The most distinctive feature of this site is an arginine that stands between a greasy patch and a ring of charge, within reach of several binder side chains at once. It belongs to chorismate mutase from Photobacterium damselae, an enzyme that converts chorismate to prephenate. The binder is a minibinder of 68 residues.

Target sequence: MGNIILIFLLSAVTWPSHADELSNKIFNKINERMSLMPDVAIYKANNNLPIEDLEREALILKVSTSISEKRGLDVKSYQIFLGSLISSAKTIQYRVRAESASNKKDRLIARDLKAMVRPELLRLGDEINKDIYEYLRSGRNFSDCQYEYFKQIVTNPYLKESDKTVIFEALKQVRLKA

Starting design: DDDDDEEDEATISMAMGLLMAIEDLGEEIRARRRHRDDDDDDEEIEELEEQPAMLQRQLDRALKRLKQ

A model of the two together, with the target as the first chain:
Amino acid sequence: MGNIILIFLLSAVTWPSHADELSNKIFNKINERMSLMPDVAIYKANNNLPIEDLEREALILKVSTSISEKRGLDVKSYQIFLGSLISSAKTIQYRVRAESASNKKDRLIARDLKAMVRPELLRLGDEINKDIYEYLRSGRNFSDCQYEYFKQIVTNPYLKESDKTVIFEALKQVRLKA
Amino acid sequence: DDDDDEEDEATISMAMGLLMAIEDLGEEIRARRRHRDDDDDDEEIEELEEQPAMLQRQLDRALKRLKQ
Repeated sequence: MGNIILIFLLSAVTWPSHADELSNKIFNKINERMSLMPDVAIYKANNNLPIEDLEREALILKVSTSISEKRGLDVKSYQIFLGSLISSAKTIQYRVRAESASNKKDRLIARDLKAMVRPELLRLGDEINKDIYEYLRSGRNFSDCQYEYFKQIVTNPYLKESDKTVIFEALKQVRLKA
Repeated sequence: DDDDDEEDEATISMAMGLLMAIEDLGEEIRARRRHRDDDDDDEEIEELEEQPAMLQRQLDRALKRLKQ
């Protein structure tokens, strides 16, 4: 009758011994955020919208700065990290648009931008910020030994290894507020 | 002091929501400009274009509250 409990306990034993659950949680959320970028790219292509919108990117950074300062993150280092995420998100969108450029698929159906994609982007952006704060507050750091796990988790087919390196190097530099 | 964490998180959530609403509205306006086929669309677009300024003001107020 209690065999379900035993199965869950055995699943917990399979955790990687070098992986920190908290850092992998952050890596998974970064990957989830990137997985939404093809839907954004398809929406923009179908509506002839530019991928780059510097005014809105600046607004995203302004909001993130206020949140980071209030929570206790160093705003400059977090801005660099978030900038790397924004840049990588644009890279994914450009590569998706390049694949879609055969034009007969310009009207492909993306997931609902307003009902699904943007609410998830909002949740993930906030959770990544909060989780990084809690990770650093716990006395942990992001270091080179985690890069292999980062690459294994962040598997978006439109990101090259060099793109992932830029993100991870920026992540390593995020600090708590002094 | 201590319960300000809950109020701050509510303000953060509101700021994130306003950011997304501004982004959604801007893309809506651009999409309507591309698809406009009559004069009624022009008037709708002009009314929509005033809403981002209102949302921006609400966002600025939320961010100011976070600074205390």

That arginine is the target's Arg118. In the starting model, Met20, Glu23, Asp24 and Glu27 on the binder's first helix all touched it. Nearby, the target offered a hydrophobic strip (Leu59, Ile60, Val63, Ile67, Leu122) and more positive charge (Arg56, Lys62, Lys70, Arg71, Lys114). The binder's first helix supplied most of the contacts, and its second helix added Leu59, Asp60 and Leu63.

Every structure here was modelled, and every outcome is a forecast shift in binding, not one observed in the laboratory. Each round placed one or two mutations on the best design so far, called the reference.

## Round 1: p.Glu27Lys + p.Glu28Asp

With p.Glu27Lys + p.Glu28Asp, the design was a far poorer predicted binder, and the reference stood. In the reference, Glu27 lay against the target's Tyr43 and formed a salt bridge with Arg118, while Glu28 paired with Lys114. The model gave no reliable placement for the variant. Lysine at 27 would probably have repelled Arg118, but the pair was tested together, so the share of each mutation is unknown.

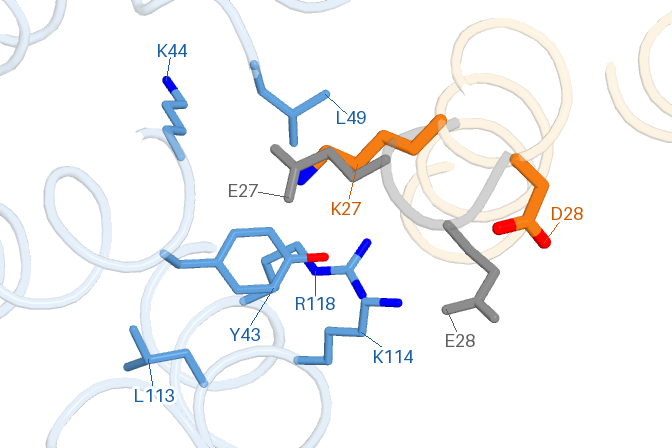
Close-up of p.Glu27Lys + p.Glu28Asp, with the old side chains in gray, the new ones in orange and target residues, including Tyr43, Lys114 and Arg118, in blue. Throughout, dashed lines are the polar contacts of just the one model drawn; the text counts only contacts that most of the models share.

## Round 2: p.Met16Arg + p.Glu23Asp

The double mutation p.Met16Arg + p.Glu23Asp left predicted binding about level, so the reference was kept. Met16 had rested on the target's Ile67 and Leu122. Arg16 kept both contacts and added a salt bridge with Asp126, though it also came near the like-charged Arg71. Asp23 paired with Arg56 but no longer touched Arg118. Gains and losses may have offset each other.

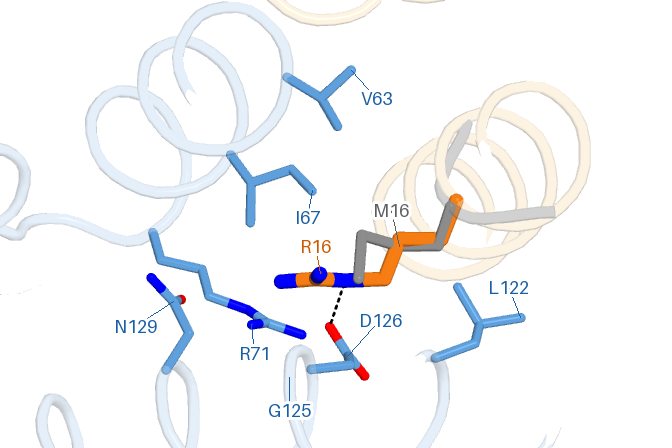
Close-up of p.Met16Arg beside the target's Ile67, Arg71, Leu122 and Asp126.

## Round 3: p.Leu59Arg

The single mutation p.Leu59Arg was predicted to make the design bind far more weakly. The binder's Leu59, on helix 2, had nestled against the target's own Leu59 and Val63. No trustworthy pose came back for the arginine. A likely reason is that a charged side chain suits two hydrophobic neighbors poorly.

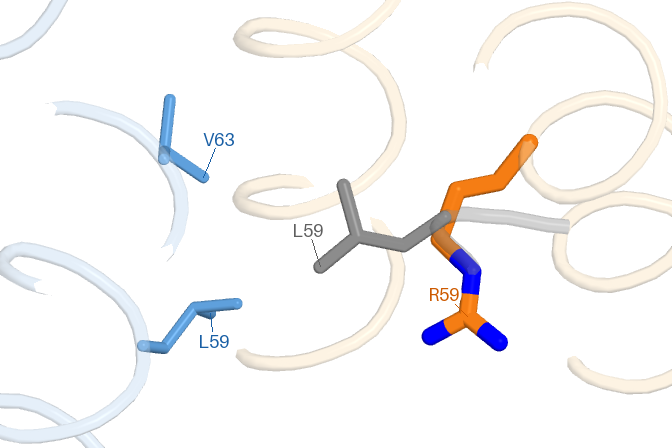
Close-up of p.Leu59Arg on the binder, with the target's Leu59 and Val63.

## Round 4: p.Ile12Asp + p.Gln56Phe

Carrying p.Ile12Asp + p.Gln56Phe, the variant was a far poorer predicted binder than the reference. Ile12, on helix 1, had covered the target's Ile67; Gln56, on helix 2, had made only glancing contact with Leu59 and Lys62. The model could not place the variant dependably. Putting a negative charge against Ile67 probably hurt, but the phenylalanine's part cannot be separated out.

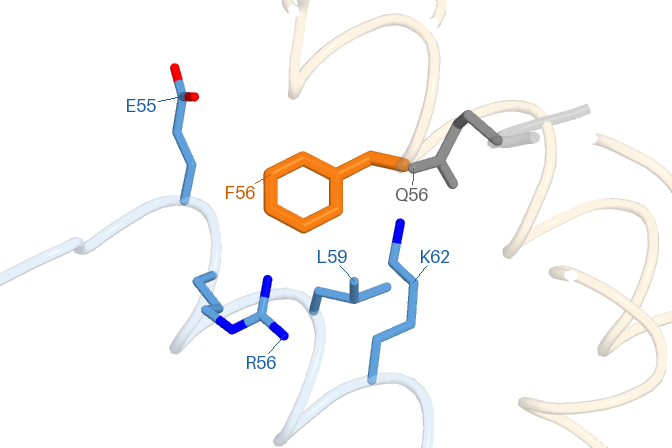
Close-up of p.Gln56Phe near the target's Glu55, Arg56, Leu59 and Lys62.

## Round 5: p.Ile12Gln + p.Glu27Lys

Adding p.Ile12Gln + p.Glu27Lys to the reference again gave a design predicted to bind far more weakly. Gln12 replaced the hydrophobic contact with Ile67 by a polar side chain, and Lys27 replaced the acid that had paired with Arg118. The resulting pose was too uncertain to read. Both changes run against the chemistry of their surroundings, which may explain the loss, though neither was tested alone.

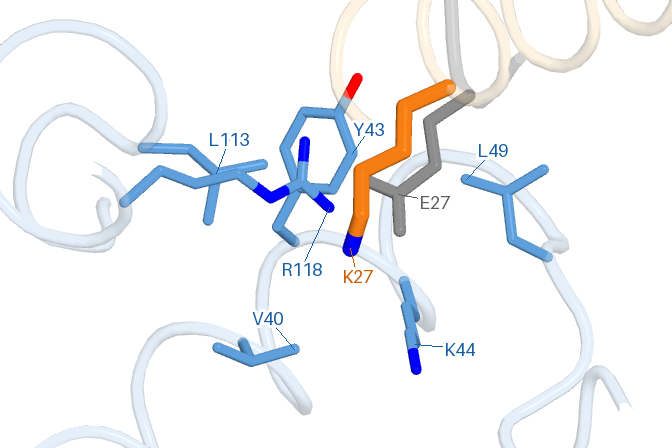
Close-up of p.Glu27Lys laid onto the earlier design's pose, with the target's Tyr43, Leu49 and Arg118.

## Round 6: p.Ala15Gly + p.Met20Val

The pair p.Ala15Gly + p.Met20Val yielded a far poorer predicted binder. Ala15 had no lasting contact with the target, whereas Met20 had lain across Arg118 and Leu122. The variant's position at the interface was unclear. Valine is shorter than methionine and may have reached less far, while glycine tends to loosen a helix; this round cannot tell the two effects apart.

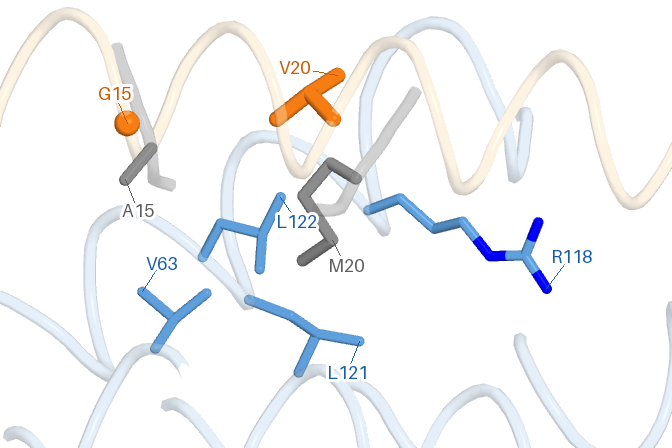
Close-up of p.Ala15Gly + p.Met20Val near the target's Val63, Arg118 and Leu122.

## Round 7: p.Glu23Arg + p.Arg34Tyr

Predicted binding became far weaker with p.Glu23Arg + p.Arg34Tyr, and the reference did not change. Glu23 had touched the target's Arg56 and Arg118. Arg34, near the end of the interface, had used its side chain to hydrogen-bond to the backbone of Asn47. No dependable pose emerged. Arg23 would have faced two arginines, a plausible source of repulsion, but Tyr34 may also have contributed.

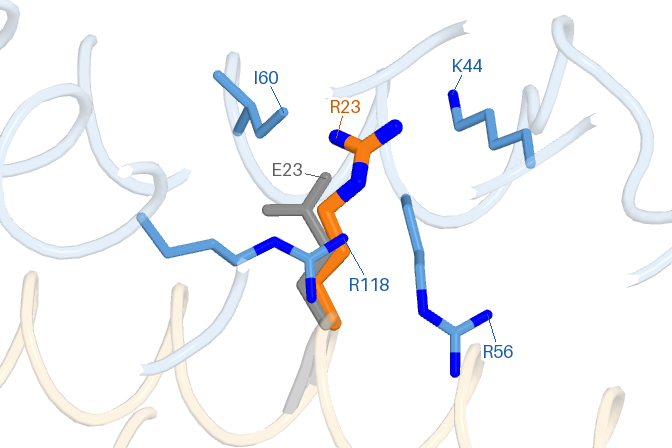
Close-up of p.Glu23Arg laid onto the earlier design's pose, with the target's Arg56, Ile60 and Arg118.

## Round 8: p.Glu9Tyr

On its own, p.Glu9Tyr made the design a far poorer predicted binder. Glu9 had formed a salt bridge with the target's Arg71, despite lying close to the like-charged Asp126. The model reached no firm placement for tyrosine. The simplest inference is that an uncharged ring could not replace the ion pair with Arg71.

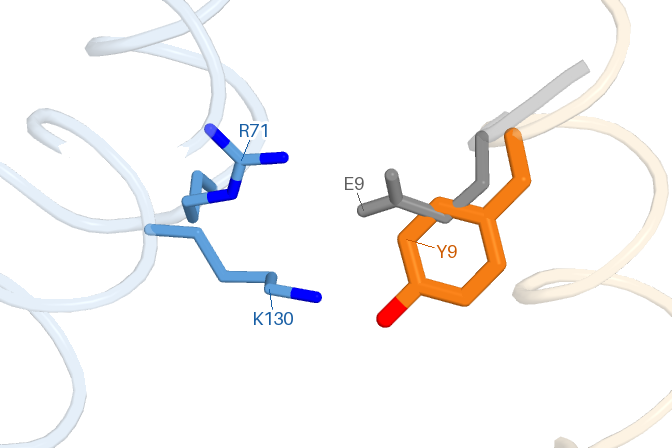
Close-up of p.Glu9Tyr with the target's Arg71 and Lys130.

## Round 9: p.Glu23Lys + p.Ala31Lys

The variant with p.Glu23Lys + p.Ala31Lys was a poorer predicted binder, so the reference remained. Glu23 had contacted Arg56 and Arg118, while Ala31 had touched nothing consistently. Where the new lysines settled could not be determined. As with arginine at 23, a positive charge beside two target arginines was probably unfavorable, but the effect of Lys31 is unresolved.

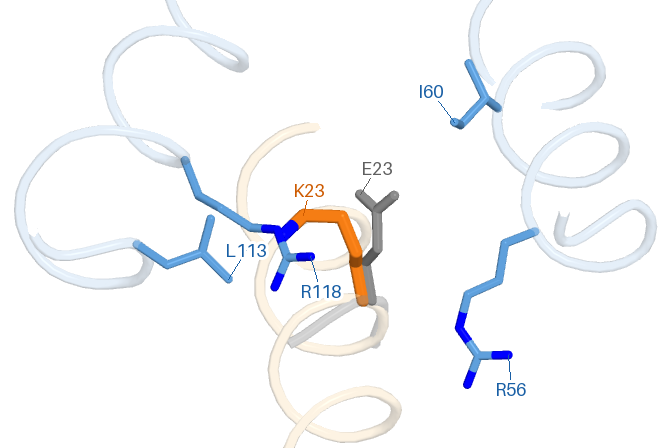
Close-up of p.Glu23Lys laid onto the earlier design's pose, with the target's Arg56, Ile60 and Arg118.

## Round 10: p.Met16Phe

With p.Met16Phe alone, the design was predicted to bind more weakly. Phe16 kept Met16's contacts with Ile67 and Leu122 and added one with Asp126. Elsewhere, the binder's Leu19 lost its contact with Val63. The listed contacts do not really account for the result, since the ring itself touched more of the target than methionine had.

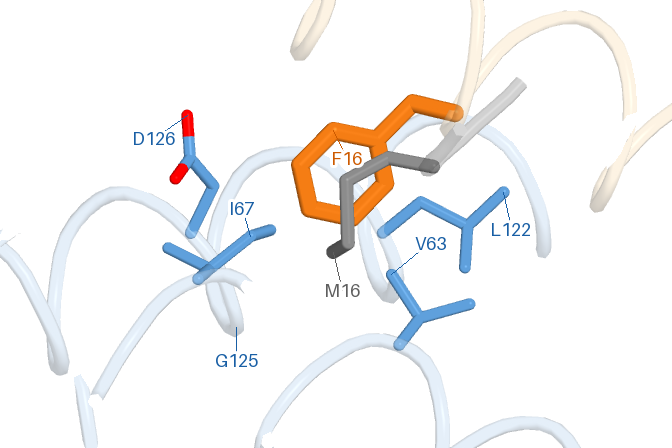
Close-up of p.Met16Phe with the target's Val63, Ile67, Leu122 and Asp126.

## Round 11: p.Asp24Glu

The single mutation p.Asp24Glu gave a better predicted binder, and it became the reference. Asp24 had touched Lys114 and formed a salt bridge with Arg118. Glu24 kept both interactions and also lay against Arg118. Its longer side chain, with the same charge, may have allowed this fuller contact. Glu23 gained a salt bridge with Arg56, while Glu28 lost its own with Lys114.

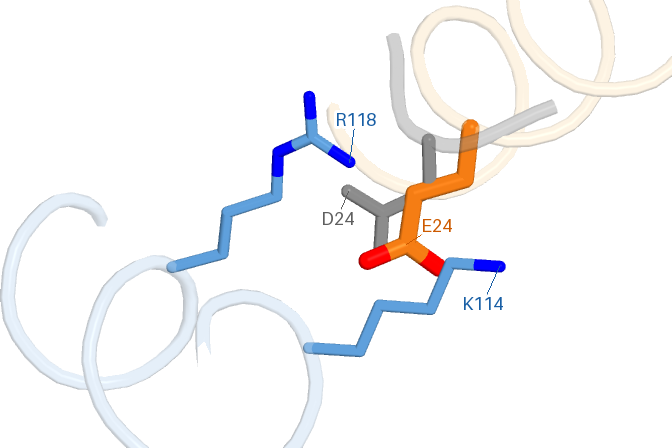
Close-up of p.Asp24Glu with the target's Lys114 and Arg118.

## Round 12: p.Arg34Asn

Replacing the arginine through p.Arg34Asn produced no real change in predicted binding, and the reference was retained. Arg34 had hydrogen-bonded through its side chain to the backbone of Asn47 and rested on Asn48. Asn34 kept those contacts and extended its hydrogen bonding to the backbone of Asn48. A small polar side chain seemingly served this loop as well as a long charged one.

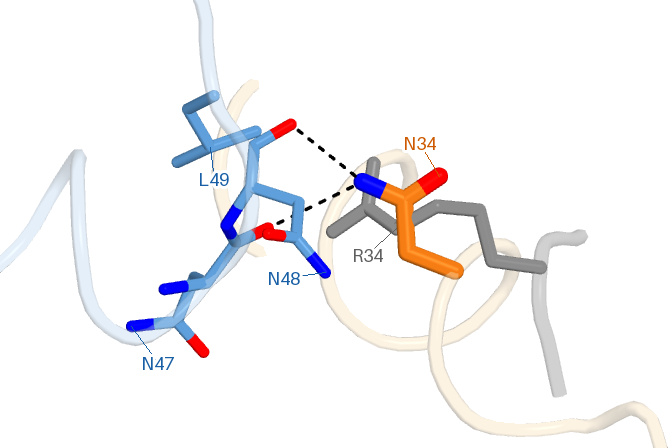
Close-up of p.Arg34Asn with the target's Asn47, Asn48 and Leu49.

## Round 13: p.Glu23Met + p.Glu27Asp

The combination p.Glu23Met + p.Glu27Asp was predicted to bind more tightly, and both mutations were carried forward. Glu23 had paired with Arg56 and Arg118. Met23 gave up those salt bridges but touched Arg56, Ile60 and Arg118, and its backbone hydrogen-bonded to Arg56. Asp27 now paired with both arginines, where Glu27 had paired only with Arg118. Perhaps methionine suited Ile60 while Asp27 kept negative charge nearby, but the two contributions were not separated.

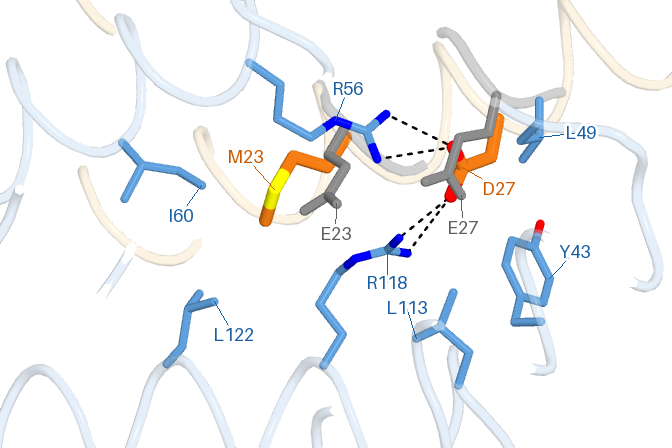
Close-up of p.Glu23Met + p.Glu27Asp with the target's Leu49, Arg56, Ile60 and Arg118.

## Round 14: p.Asp8Leu + p.Arg30Leu

Introducing p.Asp8Leu + p.Arg30Leu made a far poorer predicted binder. Leu8 still touched the target's Lys70 but lost Asp8's salt bridge. Leu30 still covered Leu49 but lost Arg30's salt bridge with Asp53, even as it removed a like charge near Arg56. The loss of two ion pairs is a reasonable explanation, though their relative weight is unknown.

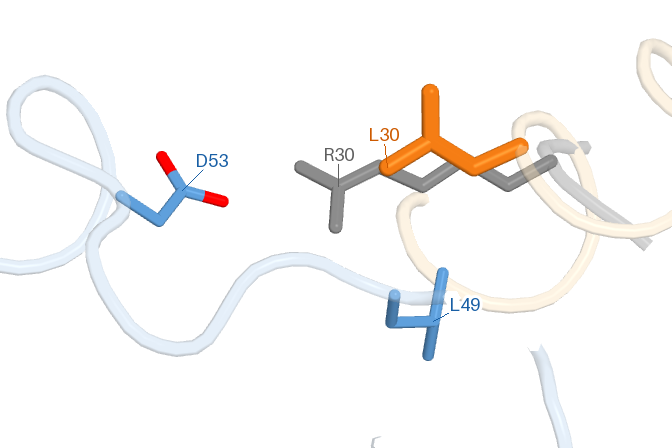
Close-up of p.Arg30Leu with the target's Leu49 and Asp53.

## Round 15: p.Met20Glu

Alone, p.Met20Glu was predicted to weaken binding, and the reference stayed in place. Glu20 touched the same target residues as Met20 had: Arg118, Pro119 and Leu122. Contacts with Ile60 from the binder's Leu19 and Met23 disappeared. A charged group against Pro119 and Leu122 was probably a poorer match than methionine, and no salt bridge with Arg118 appeared to compensate.

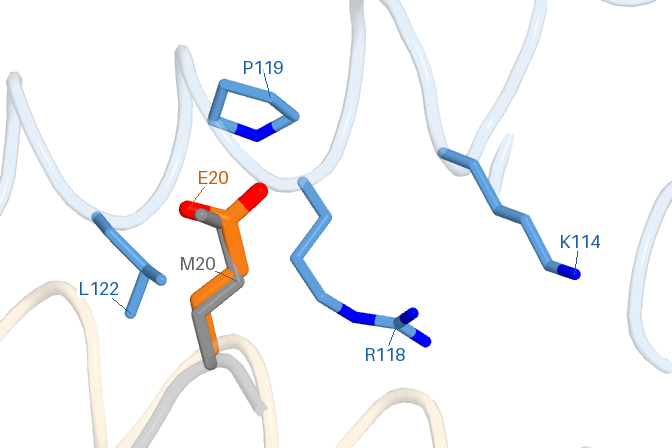
Close-up of p.Met20Glu with the target's Lys114, Arg118, Pro119 and Leu122.

## Round 16: p.Leu19Glu + p.Asp27Tyr

Together, p.Leu19Glu + p.Asp27Tyr gave a far poorer predicted binder. Glu19 still sat against Leu59, Ile60 and Val63, but now brought charge to a hydrophobic patch. Tyr27 touched Leu49 and Arg118 yet lost Asp27's salt bridges with Arg56 and Arg118. Either change could plausibly have done harm, and the round does not rank them.

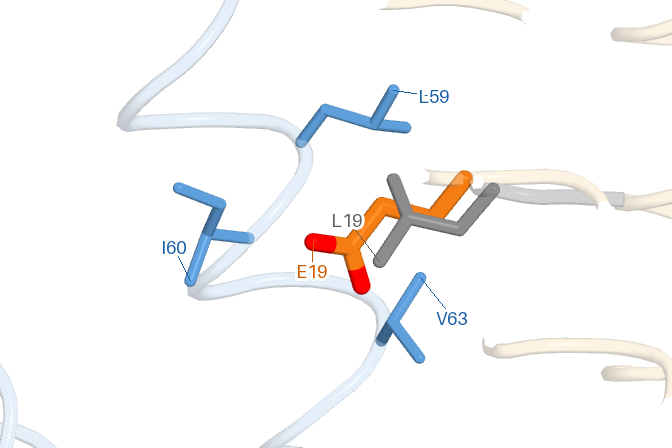
Close-up of p.Leu19Glu with the target's Leu59, Ile60 and Val63.

## Round 17: p.Ala31Ile + p.Arg34Asn

The pair p.Ala31Ile + p.Arg34Asn was a better predicted binder and replaced the reference. Ala31 had made no steady contact, whereas Ile31 covered the target's Asn47 and Leu49. Asn34 hydrogen-bonded through its side chain to the backbones of Asn47 and Asn48. Because p.Arg34Asn alone had been neutral in an earlier background, the added hydrophobic contact from Ile31 is a likely, though unproven, source of the gain.

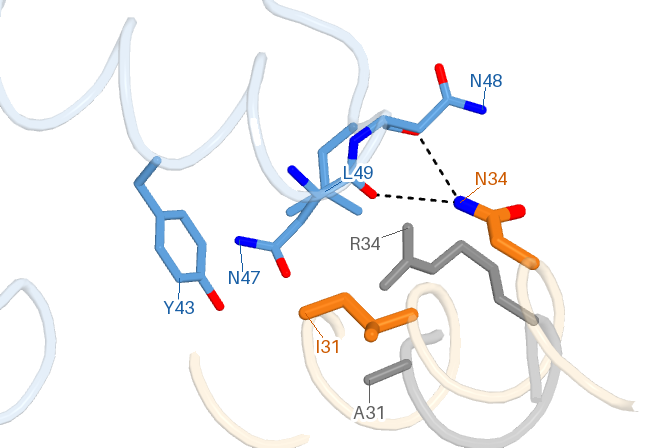
Close-up of p.Ala31Ile + p.Arg34Asn with the target's Tyr43, Asn47, Asn48 and Leu49.

This last design was the overall best. It combined p.Glu23Met, p.Asp24Glu, p.Glu27Asp, p.Ala31Ile and p.Arg34Asn, and was predicted to bind far more tightly than the starting design.

Final design: DDDDDEEDEATISMAMGLLMAIMELGDEIRIRRNHRDDDDDDEEIEELEEQPAMLQRQLDRALKRLKQ

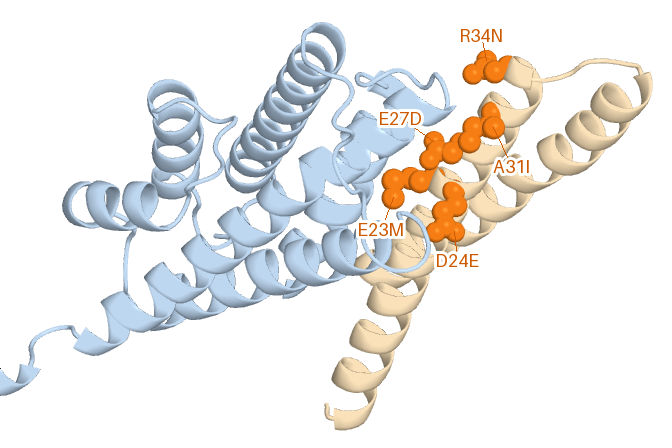
The whole final complex, with the target in pale blue, the binder in pale orange and the side chains that differ from the start as orange spheres.

## What this target wants from a binder

The predictions favor a hydrophobic stripe along helix 1, flanked by acids. Ile12, Leu19 and Met20 faced the target's greasy strip, and every polar or charged replacement tried there accompanied a loss, though only p.Met20Glu was tested alone. On helix 2, Leu59 likewise favored staying hydrophobic. Position 16 was less clear: methionine was preferred to phenylalanine, while arginine came out level alongside a second mutation.

Around the target's basic residues, the predictions favor negative charge: Glu9 for Arg71, Glu24 near Lys114 and Arg118, and an acid at 27 for Arg118. Asp8 probably helps through Lys70, though its replacement was tested only in a pair. Position 23 tolerated aspartate and did well as methionine in combination, but both variants with a positive charge there fared worse.

By the loop at Asn47 to Leu49, the predictions favor a small polar side chain at 34 and, with less certainty, a hydrophobic one at 31. What to avoid is charge against the greasy strip, positive charge facing Arg56 and Arg118, and the loss of established ion pairs without a replacement.